Designing a nanobody against Streptomyces UreD

Prolines and leucines offer a binder greasy surfaces but no side-chain hydrogen bonds, while arginines and exposed backbone call for polar partners. This site on UreD, a urease accessory protein from an unclassified Streptomyces, mixed both kinds of chemistry across a few strands and a loop. All structures and binding effects described here were computed, not measured in a laboratory.

Target sequence: MTGPPVPAAGPAEPDDPTVVAVERDASGRHLARELSPGAFLAPRPLLPCADRLRIALVGTRAGLLAGDDLRLHVSVGPGARLELVEPSGLVAYDHRGGRSAWRARVDIAAGGRLDWDGKPFVVAHGARVDRTMEVTLAPGARMLWRDTLVLGRSGERGGRVRARTRAVYDGRELLVEDLDLTDPDLRELPGILGPNPVSYTHL

Starting nanobody: EVQLVESGGGLVQAGGSLRLSCAASGSISSINRMGWYRQAPGKQRVVVASIYDDGDASYSNSVKGRFTISRDNAKNTVYLQMNSLKPEDTAVYYCWLFALRSGYYWGQGTQVTVSS

Co-folded model of the target and the binder:
Amino acid sequence: MTGPPVPAAGPAEPDDPTVVAVERDASGRHLARELSPGAFLAPRPLLPCADRLRIALVGTRAGLLAGDDLRLHVSVGPGARLELVEPSGLVAYDHRGGRSAWRARVDIAAGGRLDWDGKPFVVAHGARVDRTMEVTLAPGARMLWRDTLVLGRSGERGGRVRARTRAVYDGRELLVEDLDLTDPDLRELPGILGPNPVSYTHL
Amino acid sequence: EVQLVESGGGLVQAGGSLRLSCAASGSISSINRMGWYRQAPGKQRVVVASIYDDGDASYSNSVKGRFTISRDNAKNTVYLQMNSLKPEDTAVYYCWLFALRSGYYWGQGTQVTVSS
């Protein structure tokens, strides 16, 4: 089976998720079961690393624009270690009244580990983004995720975003967070314009 | 199992050129990325160059403009054209690759010696 092409002449289908699925085999070597580009992100293996697989999420098109639906599926197999790297941050541009979505699902099997130091996600004036992160952790799984949400570029008031995160560990909810920044009055509260310091560290 | 075989190393005078080749054999899926490390005596291994299956290449600053990486996807082979060689390029050069469903593999290395 050949890997999926990166579209040179046109975009991938709007619903195509980016998929990163990694495993650790019986000899302790890391491999990727799947590295599938989606409409907005293409996964690329980075330089070799002895104890983990490092994968960059490279932007393939401008976005997010109104109607964009970015989908990311990440799977980490038993005892595997994955590092996700974002070479650049993502910007949601003016949607002219429309909306866009950013949806991630992360499944980490027993003893697996994901390190994801994300770049800032900038929601510019006129953007309206629904952002969701769904995380499922098996026993012994660990996830570190830095998510930084920036409302606006320099010199502007910024757009609207609702960011929801749900993490389940061994069938029990570990974290449920619903950050609704669609109301301009809520953007005046302390800490809302700074980074979103959502970090998941587990046993 | 995947095997990597390097060739093209040797002794050359400063200012000269060498072309390294590395062929991958065995049961192998799509090779996403291929590249070269080098290790000088008593030093750590350092990145030299790498290339993705779509031809996107990158180089360390010490070799930019002098070395060119290329690949032949049909032959599962990566090449490193080394021009304007300097004594500091003396090292063992190791081929590596990443293949989907197989992971990373490394070669045995080939010696490059640049005399002043």

Residues are numbered sequentially along each chain, without an antibody numbering scheme. In the starting model, the nanobody's CDR3 lay along target residues Arg29 to Leu35 and, helped by the framework, covered target Leu47 and Pro48. CDR1 and CDR2 met target Pro45, and CDR2 also paired with target Arg44. Every substitution was in the binder, and each variant was compared with the parent sequence, meaning the best design up to that point.

The first variant was Y52W+L100T+G103H. In CDR2, Tyr52 had rested on target Arg44 and Pro45 and hydrogen-bonded to the Pro45 backbone. In CDR3, Leu100 had touched target Leu35, and Gly103 had grazed target residues 29 to 31. Predicted affinity was far lower, and the model gave no reliable pose. Losing the tyrosine hydroxyl, shrinking a hydrophobic contact or crowding the glycine position could each have contributed.

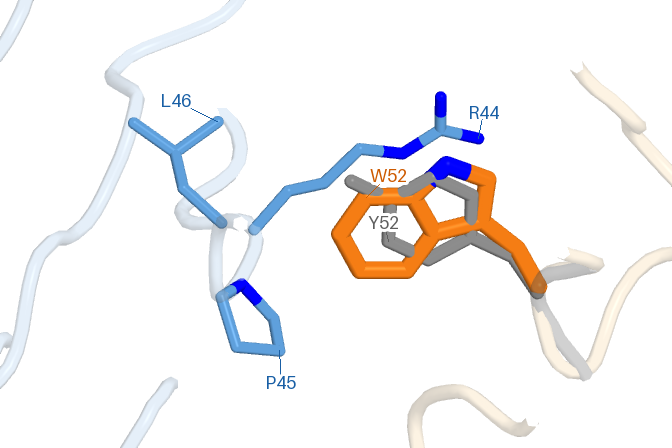
Y52W laid onto the earlier pose near target Arg44, Pro45 and Leu46, with the old side chain gray, the new one orange and the target blue. These views use one predicted model apiece and draw its polar contacts as dashes; the text follows the consensus of the predictions, so the two can differ.

In S30Y+S102G, CDR1's Ser30 had lacked any steady contact, while CDR3's Ser102 had bonded to target Arg29 through its backbone. The pair was predicted to be advantageous and became the parent sequence. Tyr30 reached target Pro7, Gly102 kept the backbone bond, and binder Phe98 picked up target Ala32. Extra packing or a more flexible loop may have helped, but neither substitution could be credited alone.

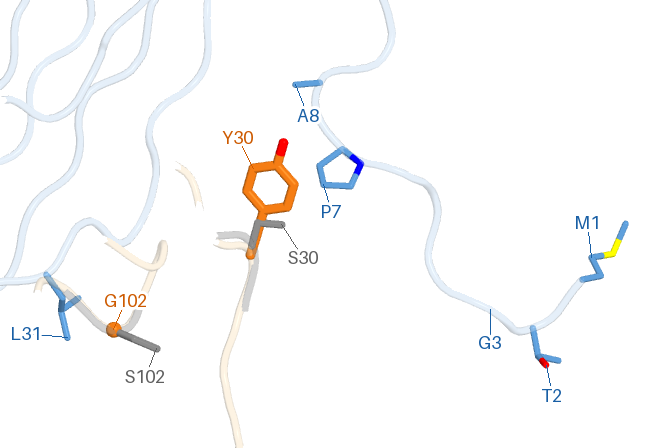
S102G and S30Y, with target residues including Pro7, Ala8 and Leu31.

R101V+G102S restored that serine and replaced CDR3's Arg101, which had formed a backbone-to-backbone hydrogen bond with target Ala32, bonded to the backbone of target Arg33 and lain against that residue. The calculation strongly disfavored it. Ser102 still held target Arg29, but Val101 only brushed target Leu31 and Ala32, suggesting that the loop had lost its grip on the strand.

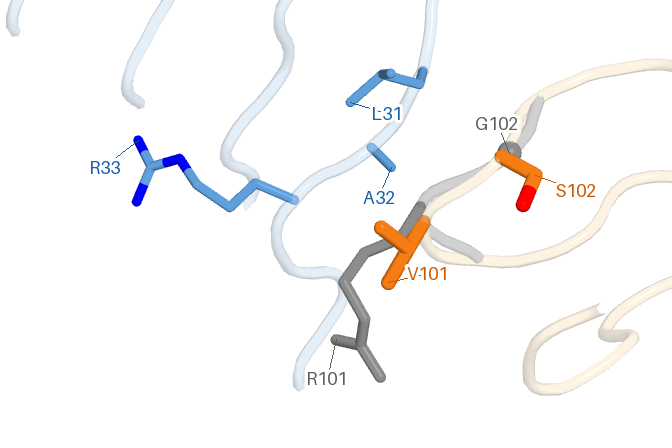
R101V and G102S beside target Leu31, Ala32 and Arg33.

R101G+G103R removed the same arginine from its place against target Ala32 and Arg33 and put one at the lightly contacting Gly103. Predicted binding was greatly reduced. No dependable pose emerged, so any explanation was tentative, though a new positive charge near target Arg29 could have been unwelcome.

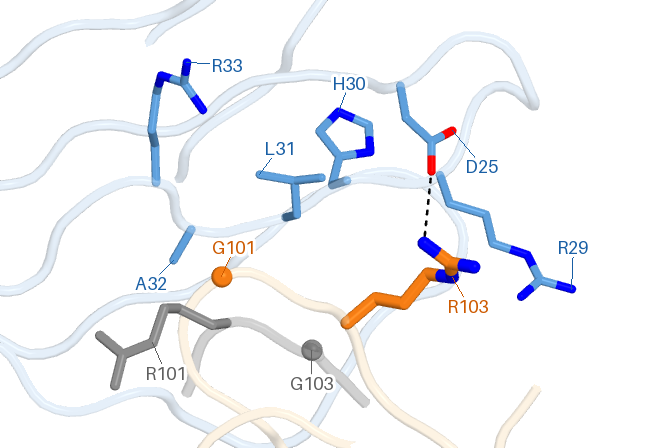
G103R and R101G, with target Arg29 through Arg33.

Y104W changed a CDR3 tyrosine that had packed against target Pro48 and Leu53, bonded to the backbone of target Leu46, and held target Arg29 through its own backbone. The variant was expected to be a weaker binder. Tryptophan kept the Arg29 bond and lay against target residues 46 to 48, but lost the Leu46 hydrogen bond and the Leu53 contact, while binder Phe98 left target Leu35. A larger ring apparently could not replace a well-placed hydroxyl.

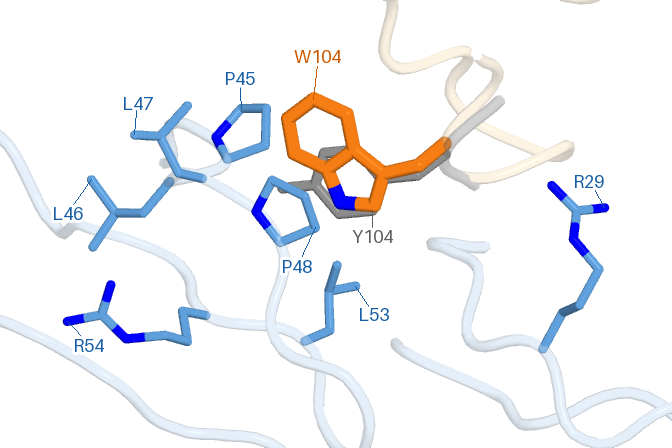
Y104W among target Arg29, Leu46, Leu47, Pro48 and Leu53.

F98W+R101W+Y105W brought three tryptophans into CDR3. Phe98 had sat among target Ala32, Leu35, Pro45 and Leu53, Arg101 along target Ala32 and Arg33, and Tyr105 against target Arg29. This was predicted to be highly damaging. The nanobody adopted a different pose, with Trp98 on target Arg103, Trp101 on target Glu134 and residues 164 to 166, and Trp105 hardly engaged. The original site probably could not accommodate the combined bulk.

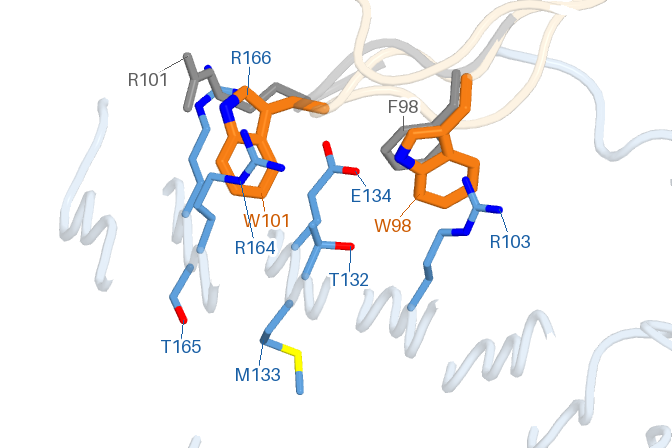
R101W and F98W, with the old binder laid onto the new pose near target Arg103, Glu134 and Arg164 to Arg166.

D56E lengthened a CDR2 aspartate that had formed a salt bridge with target Arg44. Predicted affinity was much higher, and the variant became the parent sequence. Glu56 made the same bridge, and binder Phe98 lost its touch on target Ala32. The contacts alone did not explain the gain, although an extra methylene may have let the carboxylate meet the arginine with less strain.

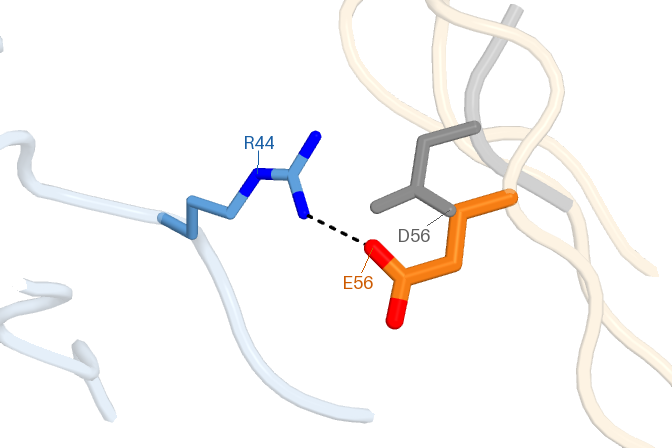
D56E beside target Arg44.

Y30S+E56D reverted both Tyr30, which by then had no steady contact, and Glu56, the partner of target Arg44. The result was expected to be a much weaker binder. Ser30 made no lasting contact and Asp56 still bridged to Arg44, while binder Phe98 regained target Ala32 and framework Tyr37 lost target Pro48. Given the preceding variant, the shorter acid was the likelier cause.

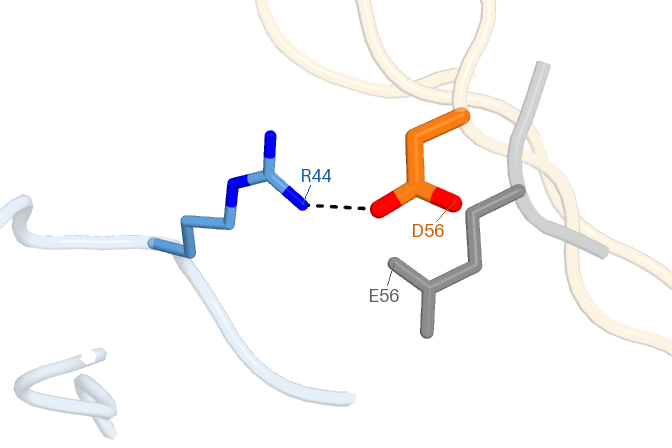
E56D beside target Arg44.

R33W+R101H replaced two binder arginines. Arg33 in CDR1 had bonded to the backbone of target Pro45 and touched target Leu47, while Arg101 had held target Ala32 and Arg33. Predicted binding was sharply reduced. His101 preserved the strand contacts. Trp33 spread over target residues 45 to 47 without the hydrogen bond, and binder Tyr37 and Trp96 both lost target Pro48. This hinted that the tryptophan had disturbed the packing on the loop, though it was not tested alone.

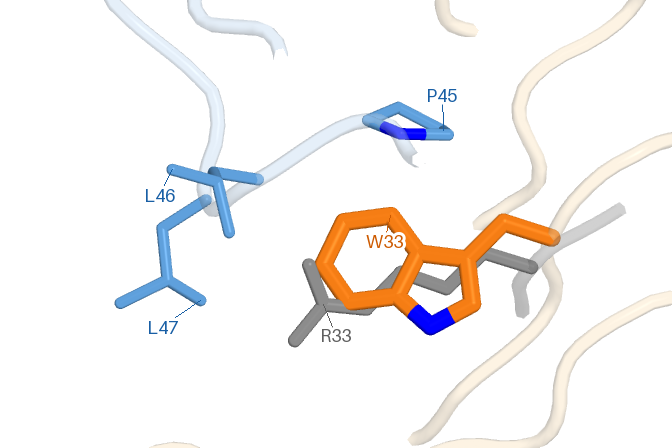
R33W against target Pro45, Leu46 and Leu47.

G102S was then tried by itself, at the glycine whose backbone bonded to target Arg29. Predicted binding was essentially unchanged, and the parent sequence stayed. Serine made the same bond, which needed no particular side chain. That pointed toward valine as the main problem in R101V+G102S.

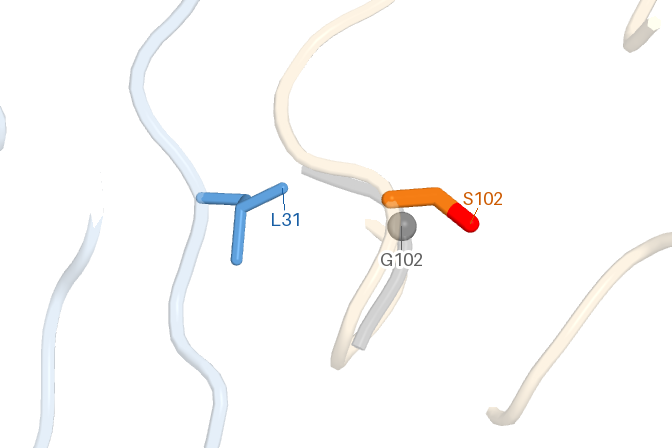
G102S near target Leu31.

D53N neutralized a CDR2 aspartate with no steady target contact. It was predicted to be tolerated, without enough benefit to be kept. Asn53 was equally unengaged, so the charge here seemed to matter little.

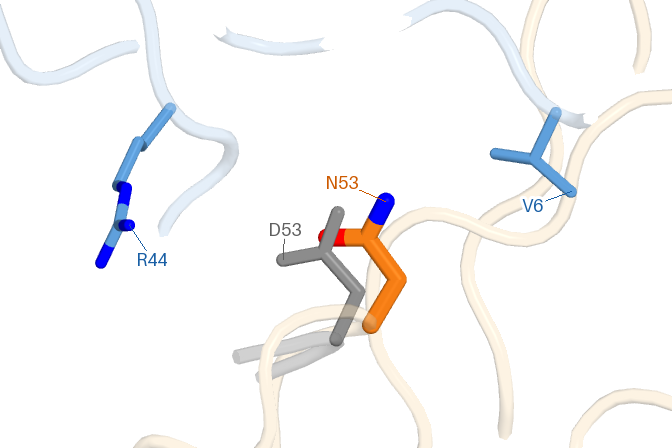
D53N with target Val6 and Arg44.

N32L+D53N+G102S combined those two substitutions, at the unengaged Asp53 and the Arg29-bound Gly102, with one at CDR1's Asn32, which had rested on target Pro45. The combination was strongly disfavored by the calculation. Leu32 still touched Pro45, Asn53 stayed free and Ser102 kept its bond, leaving the drop unexplained by the contacts.

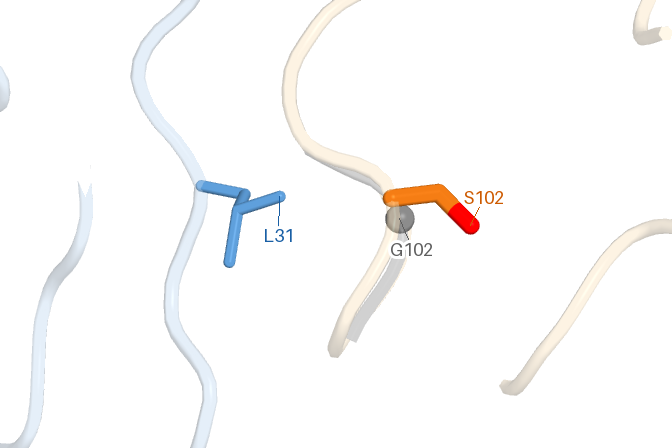
G102S of the triple variant, near target Leu31.

W96V+L100F shrank CDR3's Trp96, which had covered target Leu47 and Pro48, and enlarged Leu100, which had touched target Leu35. Predicted affinity was much lower, with no trustworthy pose. Valine may have left a hollow over the loop, or phenylalanine may have crowded the strand.

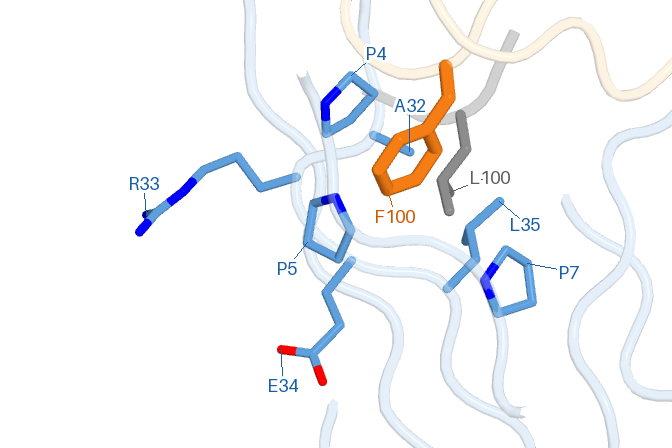
L100F with target residues including Ala32, Arg33, Glu34 and Leu35.

Y30L exchanged the CDR1 tyrosine, still without a stable partner, for a smaller hydrophobic residue. Predicted binding was about the same, and the parent sequence was retained. Leu30 found no steady contact either, suggesting that the aromatic ring was dispensable.

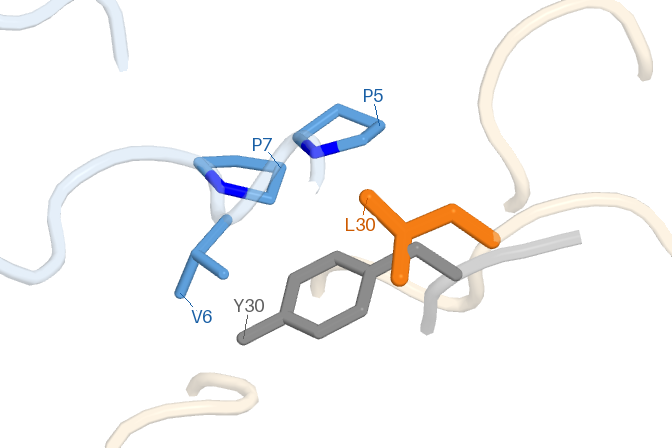
Y30L near target Pro5, Val6 and Pro7.

R33S+Y52P+G102F altered all three CDRs. Binder Arg33 and Tyr52 had both hydrogen-bonded to the backbone of target Pro45, while touching target Leu47 and Arg44 respectively, and Gly102 had bonded to target Arg29. The variant was predicted to be severely damaging. Phe102 kept its backbone bond, but Ser33 merely touched Pro45 and Pro52 merely touched Arg44. Both hydrogen bonds to Pro45 vanished, as did the salt bridge from binder Glu56, and the packing that shifted elsewhere apparently could not compensate.

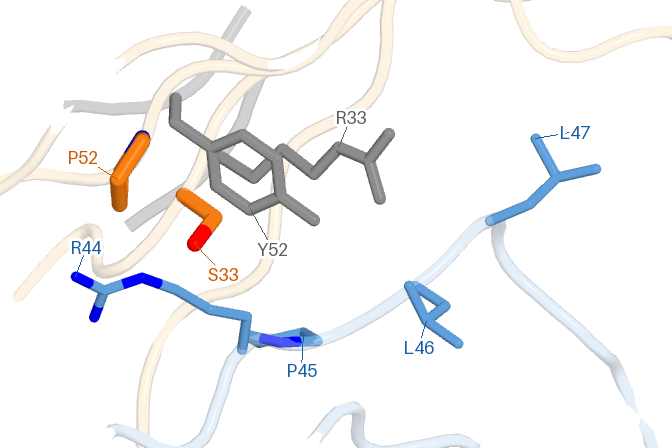
Y52P and R33S beside target Arg44 through Leu47.

Y30S+N32L+D53N changed the unengaged Tyr30 and Asp53 along with Asn32, which had lain on target Pro45. Predicted binding was improved, and this became the parent sequence. Leu32 packed against Pro45, Ser30 and Asn53 stayed free, and binder Phe98 regained target Ala32. Leucine might suit the nonpolar proline ring, but N32L+D53N had also appeared in a strongly disfavored variant carrying Tyr30 and Ser102. Any benefit therefore seemed to depend on the rest of the sequence.

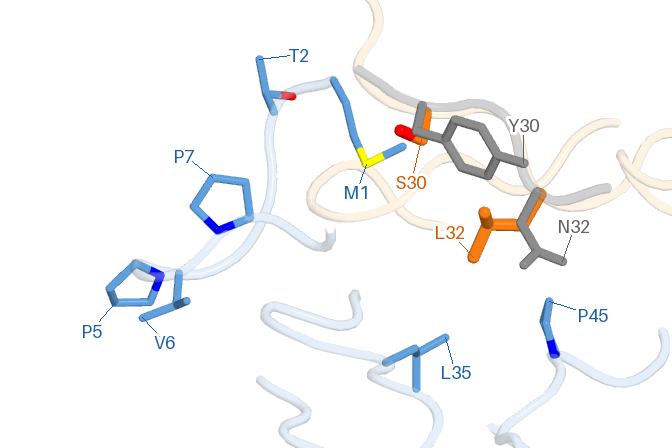
N32L and Y30S, with target residues including Pro7, Leu35 and Pro45.

That variant was the best design overall, with a confidently modelled interface and far higher predicted affinity than the start. It carried N32L+D53N+D56E+S102G, and position 30 had returned to serine.

Final nanobody: EVQLVESGGGLVQAGGSLRLSCAASGSISSILRMGWYRQAPGKQRVVVASIYNDGEASYSNSVKGRFTISRDNAKNTVYLQMNSLKPEDTAVYYCWLFALRGGYYWGQGTQVTVSS

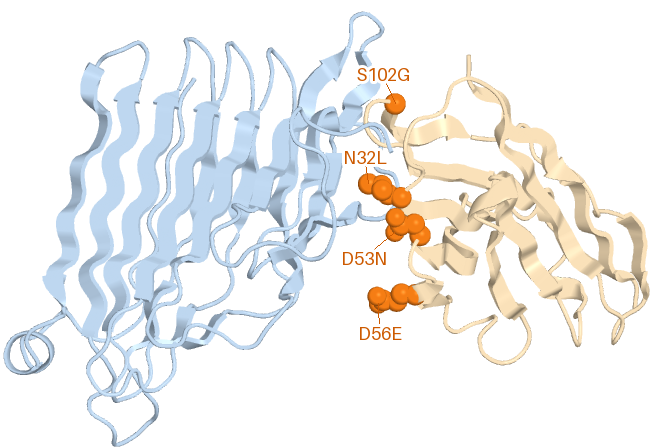
The final complex, with the target pale blue, the binder pale orange and side chains that differ from the start as orange spheres.

Taken together, the predictions favored a hydrophobic cover held by precisely placed polar groups. Target Arg44 was met by acids at binder positions 54 and 56, and glutamate at 56 was the one large gain traced to a single substitution. The backbone of the target's Pro45 and Leu46 was best served by hydrogen bonds from binder Arg33, Tyr52 and Tyr104. Binder Trp96, Phe98 and Leu100, with framework Tyr37, Val47 and Trp106, covered the nonpolar patch of target Leu35, Pro45, Leu47, Pro48 and Leu53. Along the target's Arg29 to Arg33, the favored designs kept backbone bonds from binder Arg101, Gly102 and Tyr104, with glycine at 103.

Binder positions 30 and 53 had more freedom, and Leu32 was favored in only one of its two combinations. The calculation disfavored tryptophan at 104 and, in mixed variants, added bulk in CDR3, a small residue at 96 or 101, and loss of the hydrogen bonds to target Pro45. Even substitutions predicted to be tolerated alone needed checking again in combination.